Client: The target is a PTS EIIB type-3 domain-containing protein from Enterococcus, possibly just one domain of it: MSIQNVLLLQEHPFKWNSPPRILANILKGEFDSNHLRIKVADYQKLKQQKVSANLILIEPTAKYLKPHVERLYGNQAKVEVMELNAYTALNAPLLIQQIQENLT

The starting binder is a nanobody: QVQLVESGGGLVQAGGSLRLSCAASRSVGRLDVMGWYRQAPGKQRELVADILSDGLPVYADSVKGRFTIARDNAKNTAYLQMNSLKPEDTAVYYCNADRISDDLLTLWGQGTQVTVSS

Computed backbone of the complex, before any changes:
Amino acid sequence: MSIQNVLLLQEHPFKWNSPPRILANILKGEFDSNHLRIKVADYQKLKQQKVSANLILIEPTAKYLKPHVERLYGNQAKVEVMELNAYTALNAPLLIQQIQENLT
Amino acid sequence: QVQLVESGGGLVQAGGSLRLSCAASRSVGRLDVMGWYRQAPGKQRELVADILSDGLPVYADSVKGRFTIARDNAKNTAYLQMNSLKPEDTAVYYCNADRISDDLLTLWGQGTQVTVSS
């Protein structure tokens, strides 16, 4: 069984208390497994490094980047925008539900 | 060493225009993304605009409608037309280009100052 890589994408670097980082930390503490790896990156890093991902979830405030992320990574990853309610309310259970629906 | 070379920066009054250009100093093959970042004093570097090799652009919300990015793939050159400039556009503008295929390459310019006076 292969590891599934989920990337939470934020627009800008250097945001240490961003909702993607907060949600990633909650998911790692509550839902991390041998089969699921949660990572956070920004759009600049995505352009400048090869990043492994099966699913990329873009923070809603950066949804305008979706066409570019799809062109760059769409052959290896499903690209979606995070559910707005998961993002605004920091609702980790709702986010993991979205992740599970898109990895099957 | 390959470098990106920016030109077109300078001092301009609010409401004015500038056109930035960016080209690689020598041939480097295909570049998947070319674009511009900016950094004002005391602030983090932020994306202004970039453009893919097929011509698809993205713009930061703060510049949408005022700035236009274009590229010439044959010359590996990018252009940023900046219209209706505001004092908050004052920053050092950095050209950036990336190839993210099998042979990674990331290039940065040294930056060009854009100053918009009120």

Where does it sit?

Consultant: On a largely helical site, around target residues Y43 to K50 and Y64 to L72. CDR2 mainly faces the second stretch and CDR3 the first, with CDR1 and the framework also making contact. Numbering runs sequentially along each chain, with no antibody scheme. The structures and binding outcomes are all computed rather than measured.

Client: With the starting design as the reference, would predicted binding suffer from the binder replacements V33->W/Y59->F/L104->Y?

Consultant: Yes, it would suffer. In the reference, binder V33 rests against target K47 and L72, while binder Y59 and L104 only graze the surface. The variant cannot be placed reliably. Tryptophan may crowd the space valine fills, but the three effects cannot be separated.

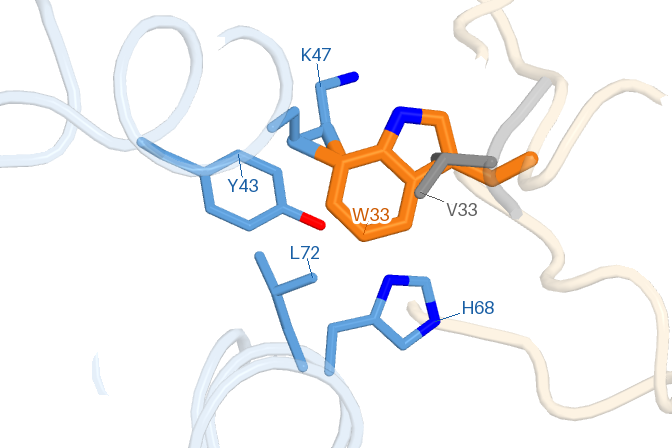
V33->W beside target Y43, K47, H68 and L72, with the old side chain gray, the new one orange and target residues blue. These views use one predicted model apiece and draw its polar contacts as dashes; the description keeps to bonds found in a majority of the models.

Client: Would the T106->L variant be expected to bind less well than the reference?

Consultant: Yes, less well. T106 in CDR3 lies against target Q48, and with leucine no dependable pose emerges. A small polar side chain probably suits that glutamine's amide better than a larger, greasy one.

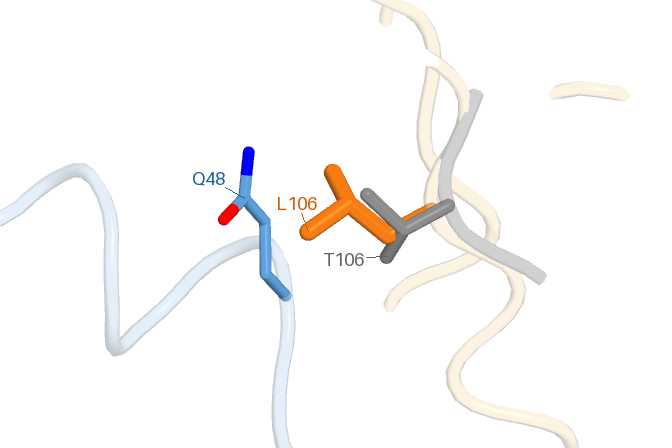
T106->L laid onto the earlier pose, beside target Q48.

Client: Is D50->F predicted to make a poorer binder?

Consultant: Yes, a poorer one. D50 in CDR2 forms a salt bridge with target K47 and hydrogen bonds with target Y43 and H68. Phenylalanine offers bulk in place of those polar interactions, which may be why the variant's placement is uncertain.

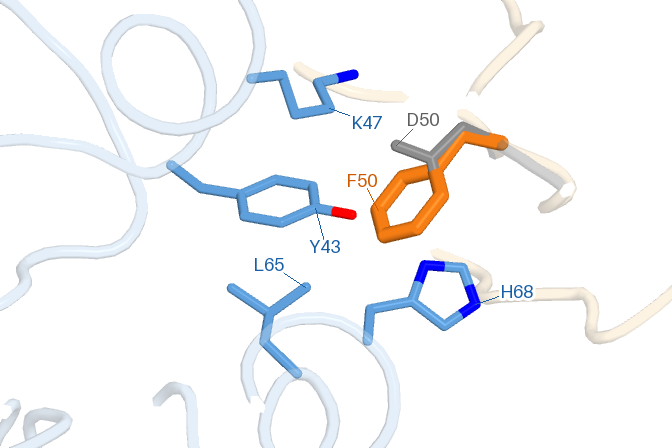
D50->F laid onto the earlier pose, among target Y43, K47, L65 and H68.

Client: Is L52->E/L104->T bad news for modelled binding?

Consultant: Yes, it is bad news. L52 in CDR2 leans on target H68 and R71, while binder L104 skims target K50. Glutamate could in principle pair with the arginine, yet no convincing pose results. Lost nonpolar packing is a plausible cause, though the threonine may contribute.

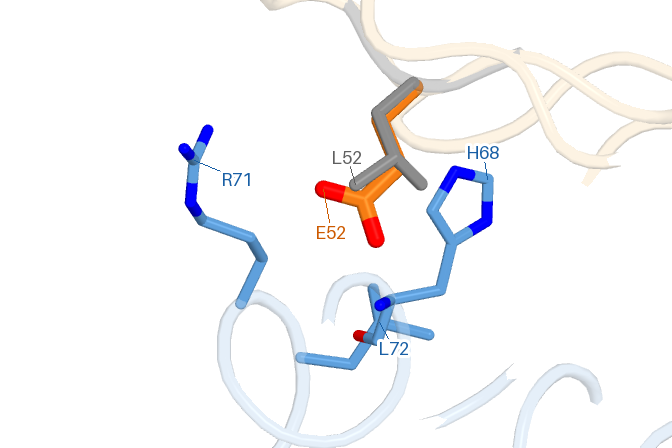
L52->E laid onto the earlier pose, near target H68, R71 and L72.

Client: Is the V58->L/Y59->R variant a stronger binder in the predictions?

Consultant: Yes, stronger, and it becomes the reference. In CDR2, V58 touches target Y64 and H68. Leucine keeps both and also reaches target Y43 and L65, although binder V33 loses target L72. Binder position 59 only brushes target Y64 before and after, so fuller hydrophobic packing by leucine is the likelier explanation, though neither replacement is tested alone.

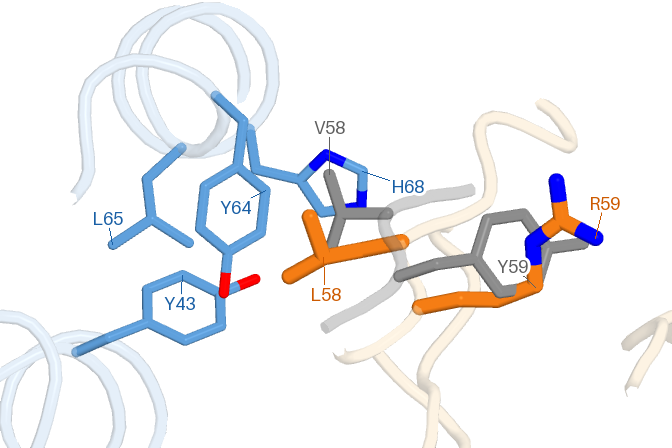
V58->L/Y59->R with target Y43, Y64, L65 and H68.

Client: Would predicted binding be better or worse after L104->A?

Consultant: Neither, it should be similar, so the reference stays. In this reference, L104 in CDR3 lies against target K50, whereas alanine merely grazes target Q48. Meanwhile binder I100 picks up target K50 and binder L52 picks up target L72, perhaps offsetting the loss.

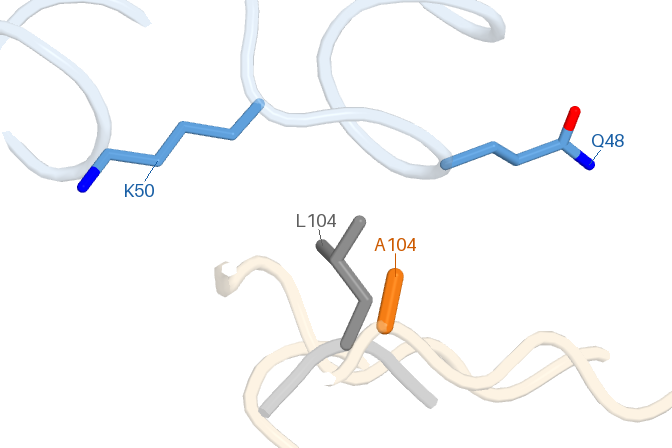
L104->A near target Q48 and K50.

Client: If V33->F/I100->L/L105->E were made, would modelled binding suffer?

Consultant: Yes, severely. Binder V33 and I100 both sit against target K47, with I100 also reaching target L72, while binder L105 has no lasting contact. The variant has no trustworthy pose. Bulk at position 33 is again a suspect, but either CDR3 replacement could share the blame.

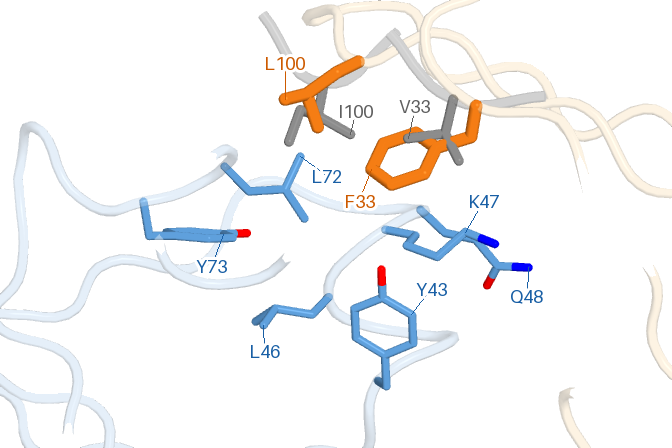
I100->L/V33->F with target Y43, L46, K47, Q48, L72 and Y73.

Client: Would R59->N/D98->N/I100->L be expected to bind less well than the reference?

Consultant: No, it is expected to bind better, and all three replacements carry forward. In CDR3, L100 lies along target K47, Q48 and Q49, where isoleucine meets K47 and L72. Binder N98 drops the negative charge and keeps target K47 but not Q48, and binder position 59 remains marginal. Elsewhere, binder V33 and L52 gain target L72, and the backbone of binder P57 hydrogen-bonds to target H68. The loops seem to settle more favorably together, with no single replacement earning the credit.

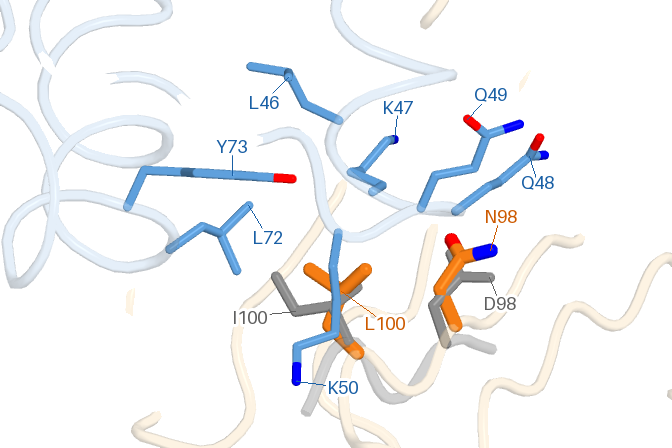
I100->L/D98->N with target L46 through K50, L72 and Y73.

Client: Is D54->I/S101->N a poorer predicted binder than this new reference?

Consultant: Yes, far poorer. D54 in CDR2 makes a salt bridge with target R71, while S101 in CDR3 hardly reaches target K50. The variant cannot be positioned with confidence. Since isoleucine cannot supply the charge pair, that loss is the likelier cause, though it is not isolated.

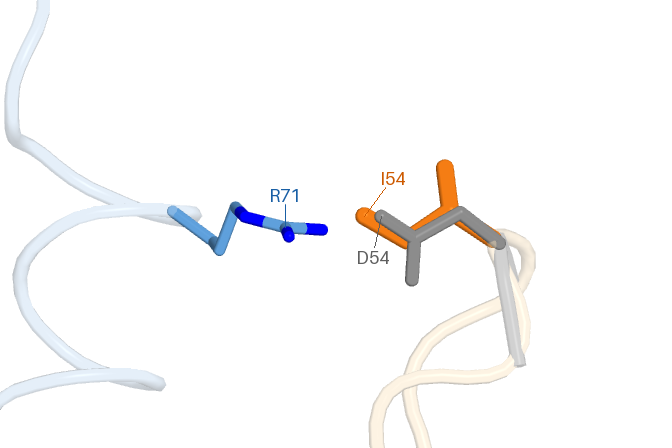
D54->I laid onto the earlier pose, beside target R71.

Client: Is D50->S bad news for computed binding?

Consultant: Yes, very bad news. Serine is polar, but shorter than aspartate and uncharged, and no reliable pose remains. As phenylalanine also fares poorly here, the inference is that target Y43, K47 and H68 favor a carboxylate, which can pair with the lysine while accepting hydrogen bonds.

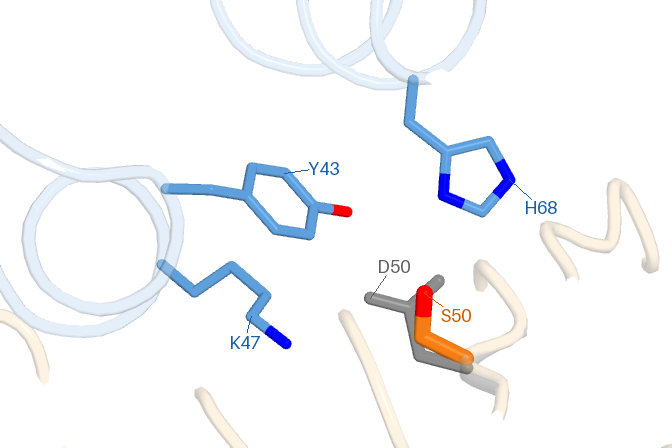
D50->S laid onto the earlier pose, among target Y43, K47 and H68.

Client: Is V33->F/L58->Y predicted to be a stronger binder?

Consultant: No, a far weaker one. Binder V33 fits against target K47 and L72, and binder L58 against target Y43, Y64, L65 and H68. With aromatic rings at both positions, the placement becomes uncertain. Either ring, or both, may be too large.

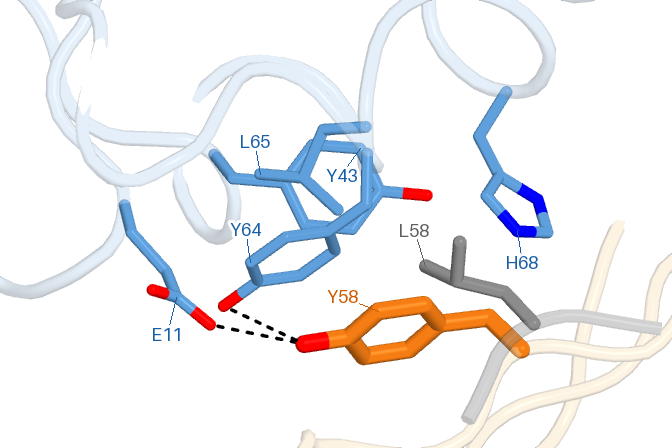
L58->Y with target E11, Y43, Y64, L65 and H68.

Client: Would modelled binding be better or worse after L52->Y/L56->N/D102->G?

Consultant: Much worse. The two CDR2 leucines together cover target P67, H68, R71 and L72, and D102 in CDR3 forms a salt bridge with target K50. The variant enlarges one leucine, makes the other polar and removes the charge. Without a credible pose, the contacts cannot say which matters most.

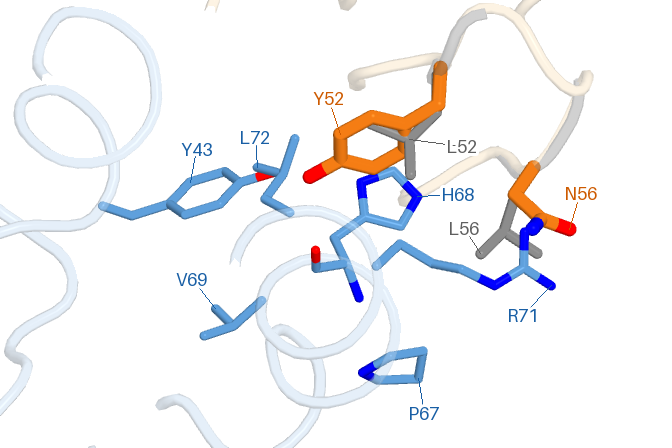
L52->Y/L56->N laid onto the earlier pose, near target Y43, P67, H68, V69, R71 and L72.

Client: If L58->Y were made alone, would predicted binding suffer?

Consultant: Yes, it would. Tyrosine gains a hydrogen bond to target E11 and keeps target Y64, L65 and H68, but loses Y43. Binder L52 also loses target L72, and binder P57 its backbone bond to target H68, so the ring may nudge CDR2 out of place. The drop is smaller than with V33->F/L58->Y, suggesting that F33 does harm of its own in that pair.

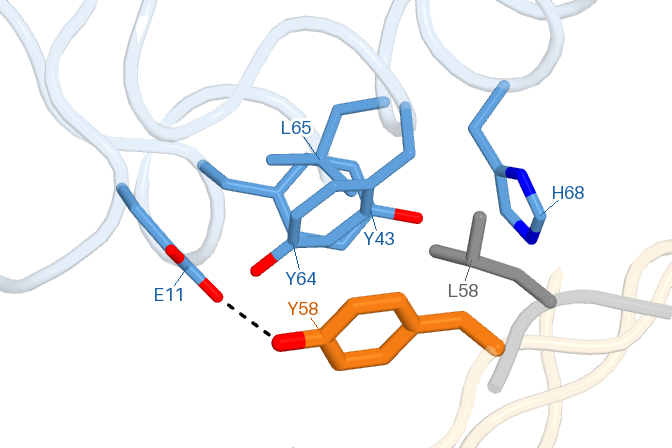
L58->Y beside target E11, Y43, Y64, L65 and H68.

Client: Would the L104->G variant be expected to bind less well than the reference?

Consultant: No, it is expected to bind better, and it becomes the reference. Leucine here only skims target Q48 and K50, and glycine only Q48, so the main changes are nearby. Binder L100 trades target Q48 for K50 and Y73, and binder S101 forms a backbone-to-backbone hydrogen bond with target K50, although binder D102 loses its salt bridge to that lysine. Glycine's flexibility may let CDR3 reshape. That would fit alanine bringing no gain, though alanine is tested in an earlier reference.

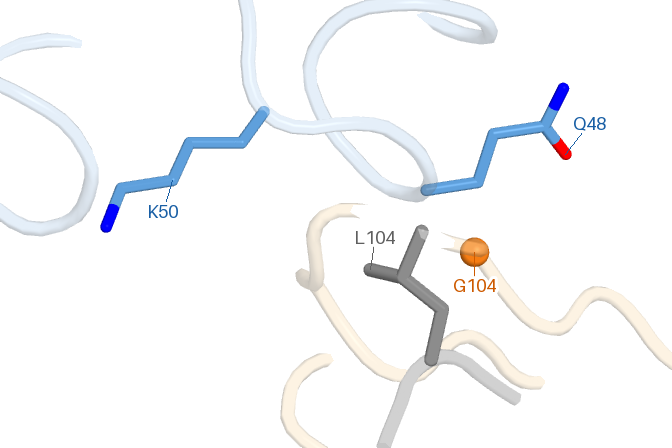
L104->G near target Q48 and K50.

Client: Is the R99->N variant a poorer binder in the predictions?

Consultant: Yes, far poorer. R99 in CDR3 only brushes target K47 and Q48, and asparagine makes no lasting contact, so direct contacts hardly explain the size of the drop. However, binder S101 and T106 lose their hydrogen bonds to target K50 and Q48 respectively, and binder L56 loses target P67. The arginine may support the loop's shape.

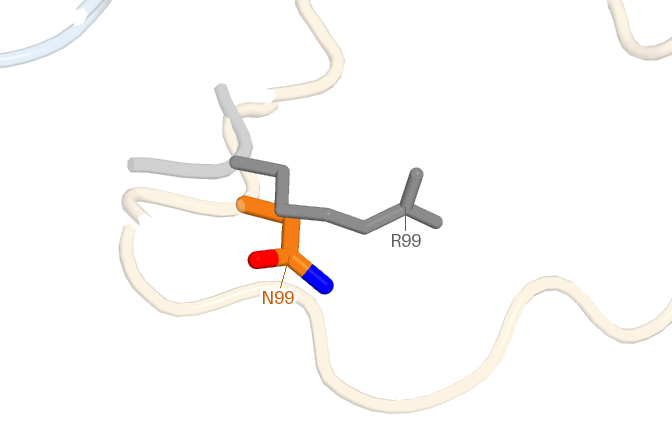
R99->N, with no target residue close enough to be drawn.

Client: Is L52->Q bad news for predicted binding?

Consultant: Yes, it is a large setback. Binder L52 nestles against target H68, R71 and L72, whereas glutamine meets target W16, with the nanobody in a different pose. Together with the variants containing glutamate or tyrosine here, this suggests a preference for a nonpolar side chain of about leucine's size.

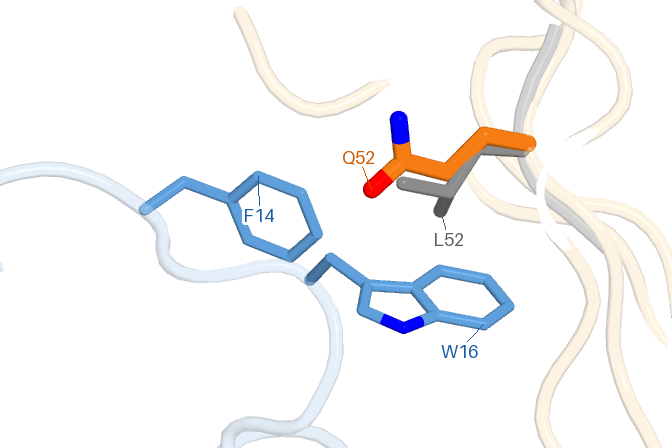
L52->Q with the old binder laid onto the new pose, near target F14 and W16.

Client: Which design comes out best overall?

Consultant: The one carrying V58->L/Y59->N/D98->N/I100->L/L104->G: QVQLVESGGGLVQAGGSLRLSCAASRSVGRLDVMGWYRQAPGKQRELVADILSDGLPLNADSVKGRFTIARDNAKNTAYLQMNSLKPEDTAVYYCNANRLSDDGLTLWGQGTQVTVSS

It is predicted to bind far better than the start, and its modelled interface is moderately confident.

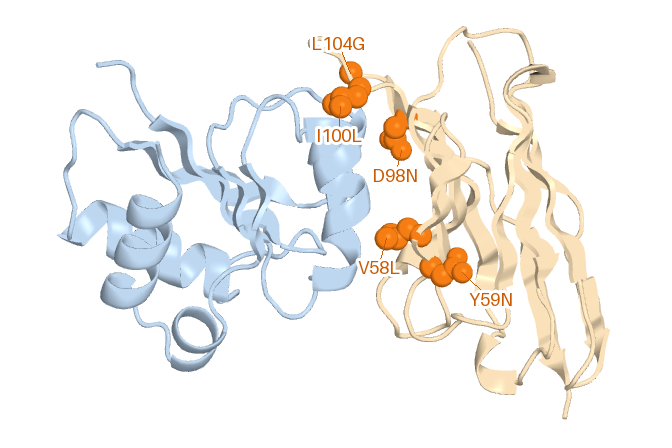
The whole final complex, with the target pale blue, the binder pale orange and side chains that differ from the start as orange spheres.

Client: What does this target want from a binder?

Consultant: The predictions favor a CDR2 that combines acidic anchors with aliphatic packing. Binder D50 engages target Y43, K47 and H68, and binder D54 pairs with target R71, with firmer evidence for D50. Binder leucines 52, 56 and 58 cover the helical surface from target Y64 to L72, while the binder backbone at 56 and 57 bonds to target H68. Alongside, a compact binder V33 meets target K47 and L72, framework Y37 hydrogen-bonds to target Q44 and K47, and framework L47 rests on target Y43.

In CDR3, they favor L100 against target K47, Q49, K50, L72 and Y73, with polar N98 and T106 bonding to target Q44 and Q48 respectively. Binder R99 and G104 appear to act through loop shape, helping the backbone of binder S101 meet target K50.

They disfavor removing the binder's carboxylate at 50, or placing glutamine at 52, tyrosine at 58, asparagine at 99 or leucine at 106. Aromatic bulk at 33 and loss of the charge at 54 also look unfavorable, though that evidence comes from combined replacements.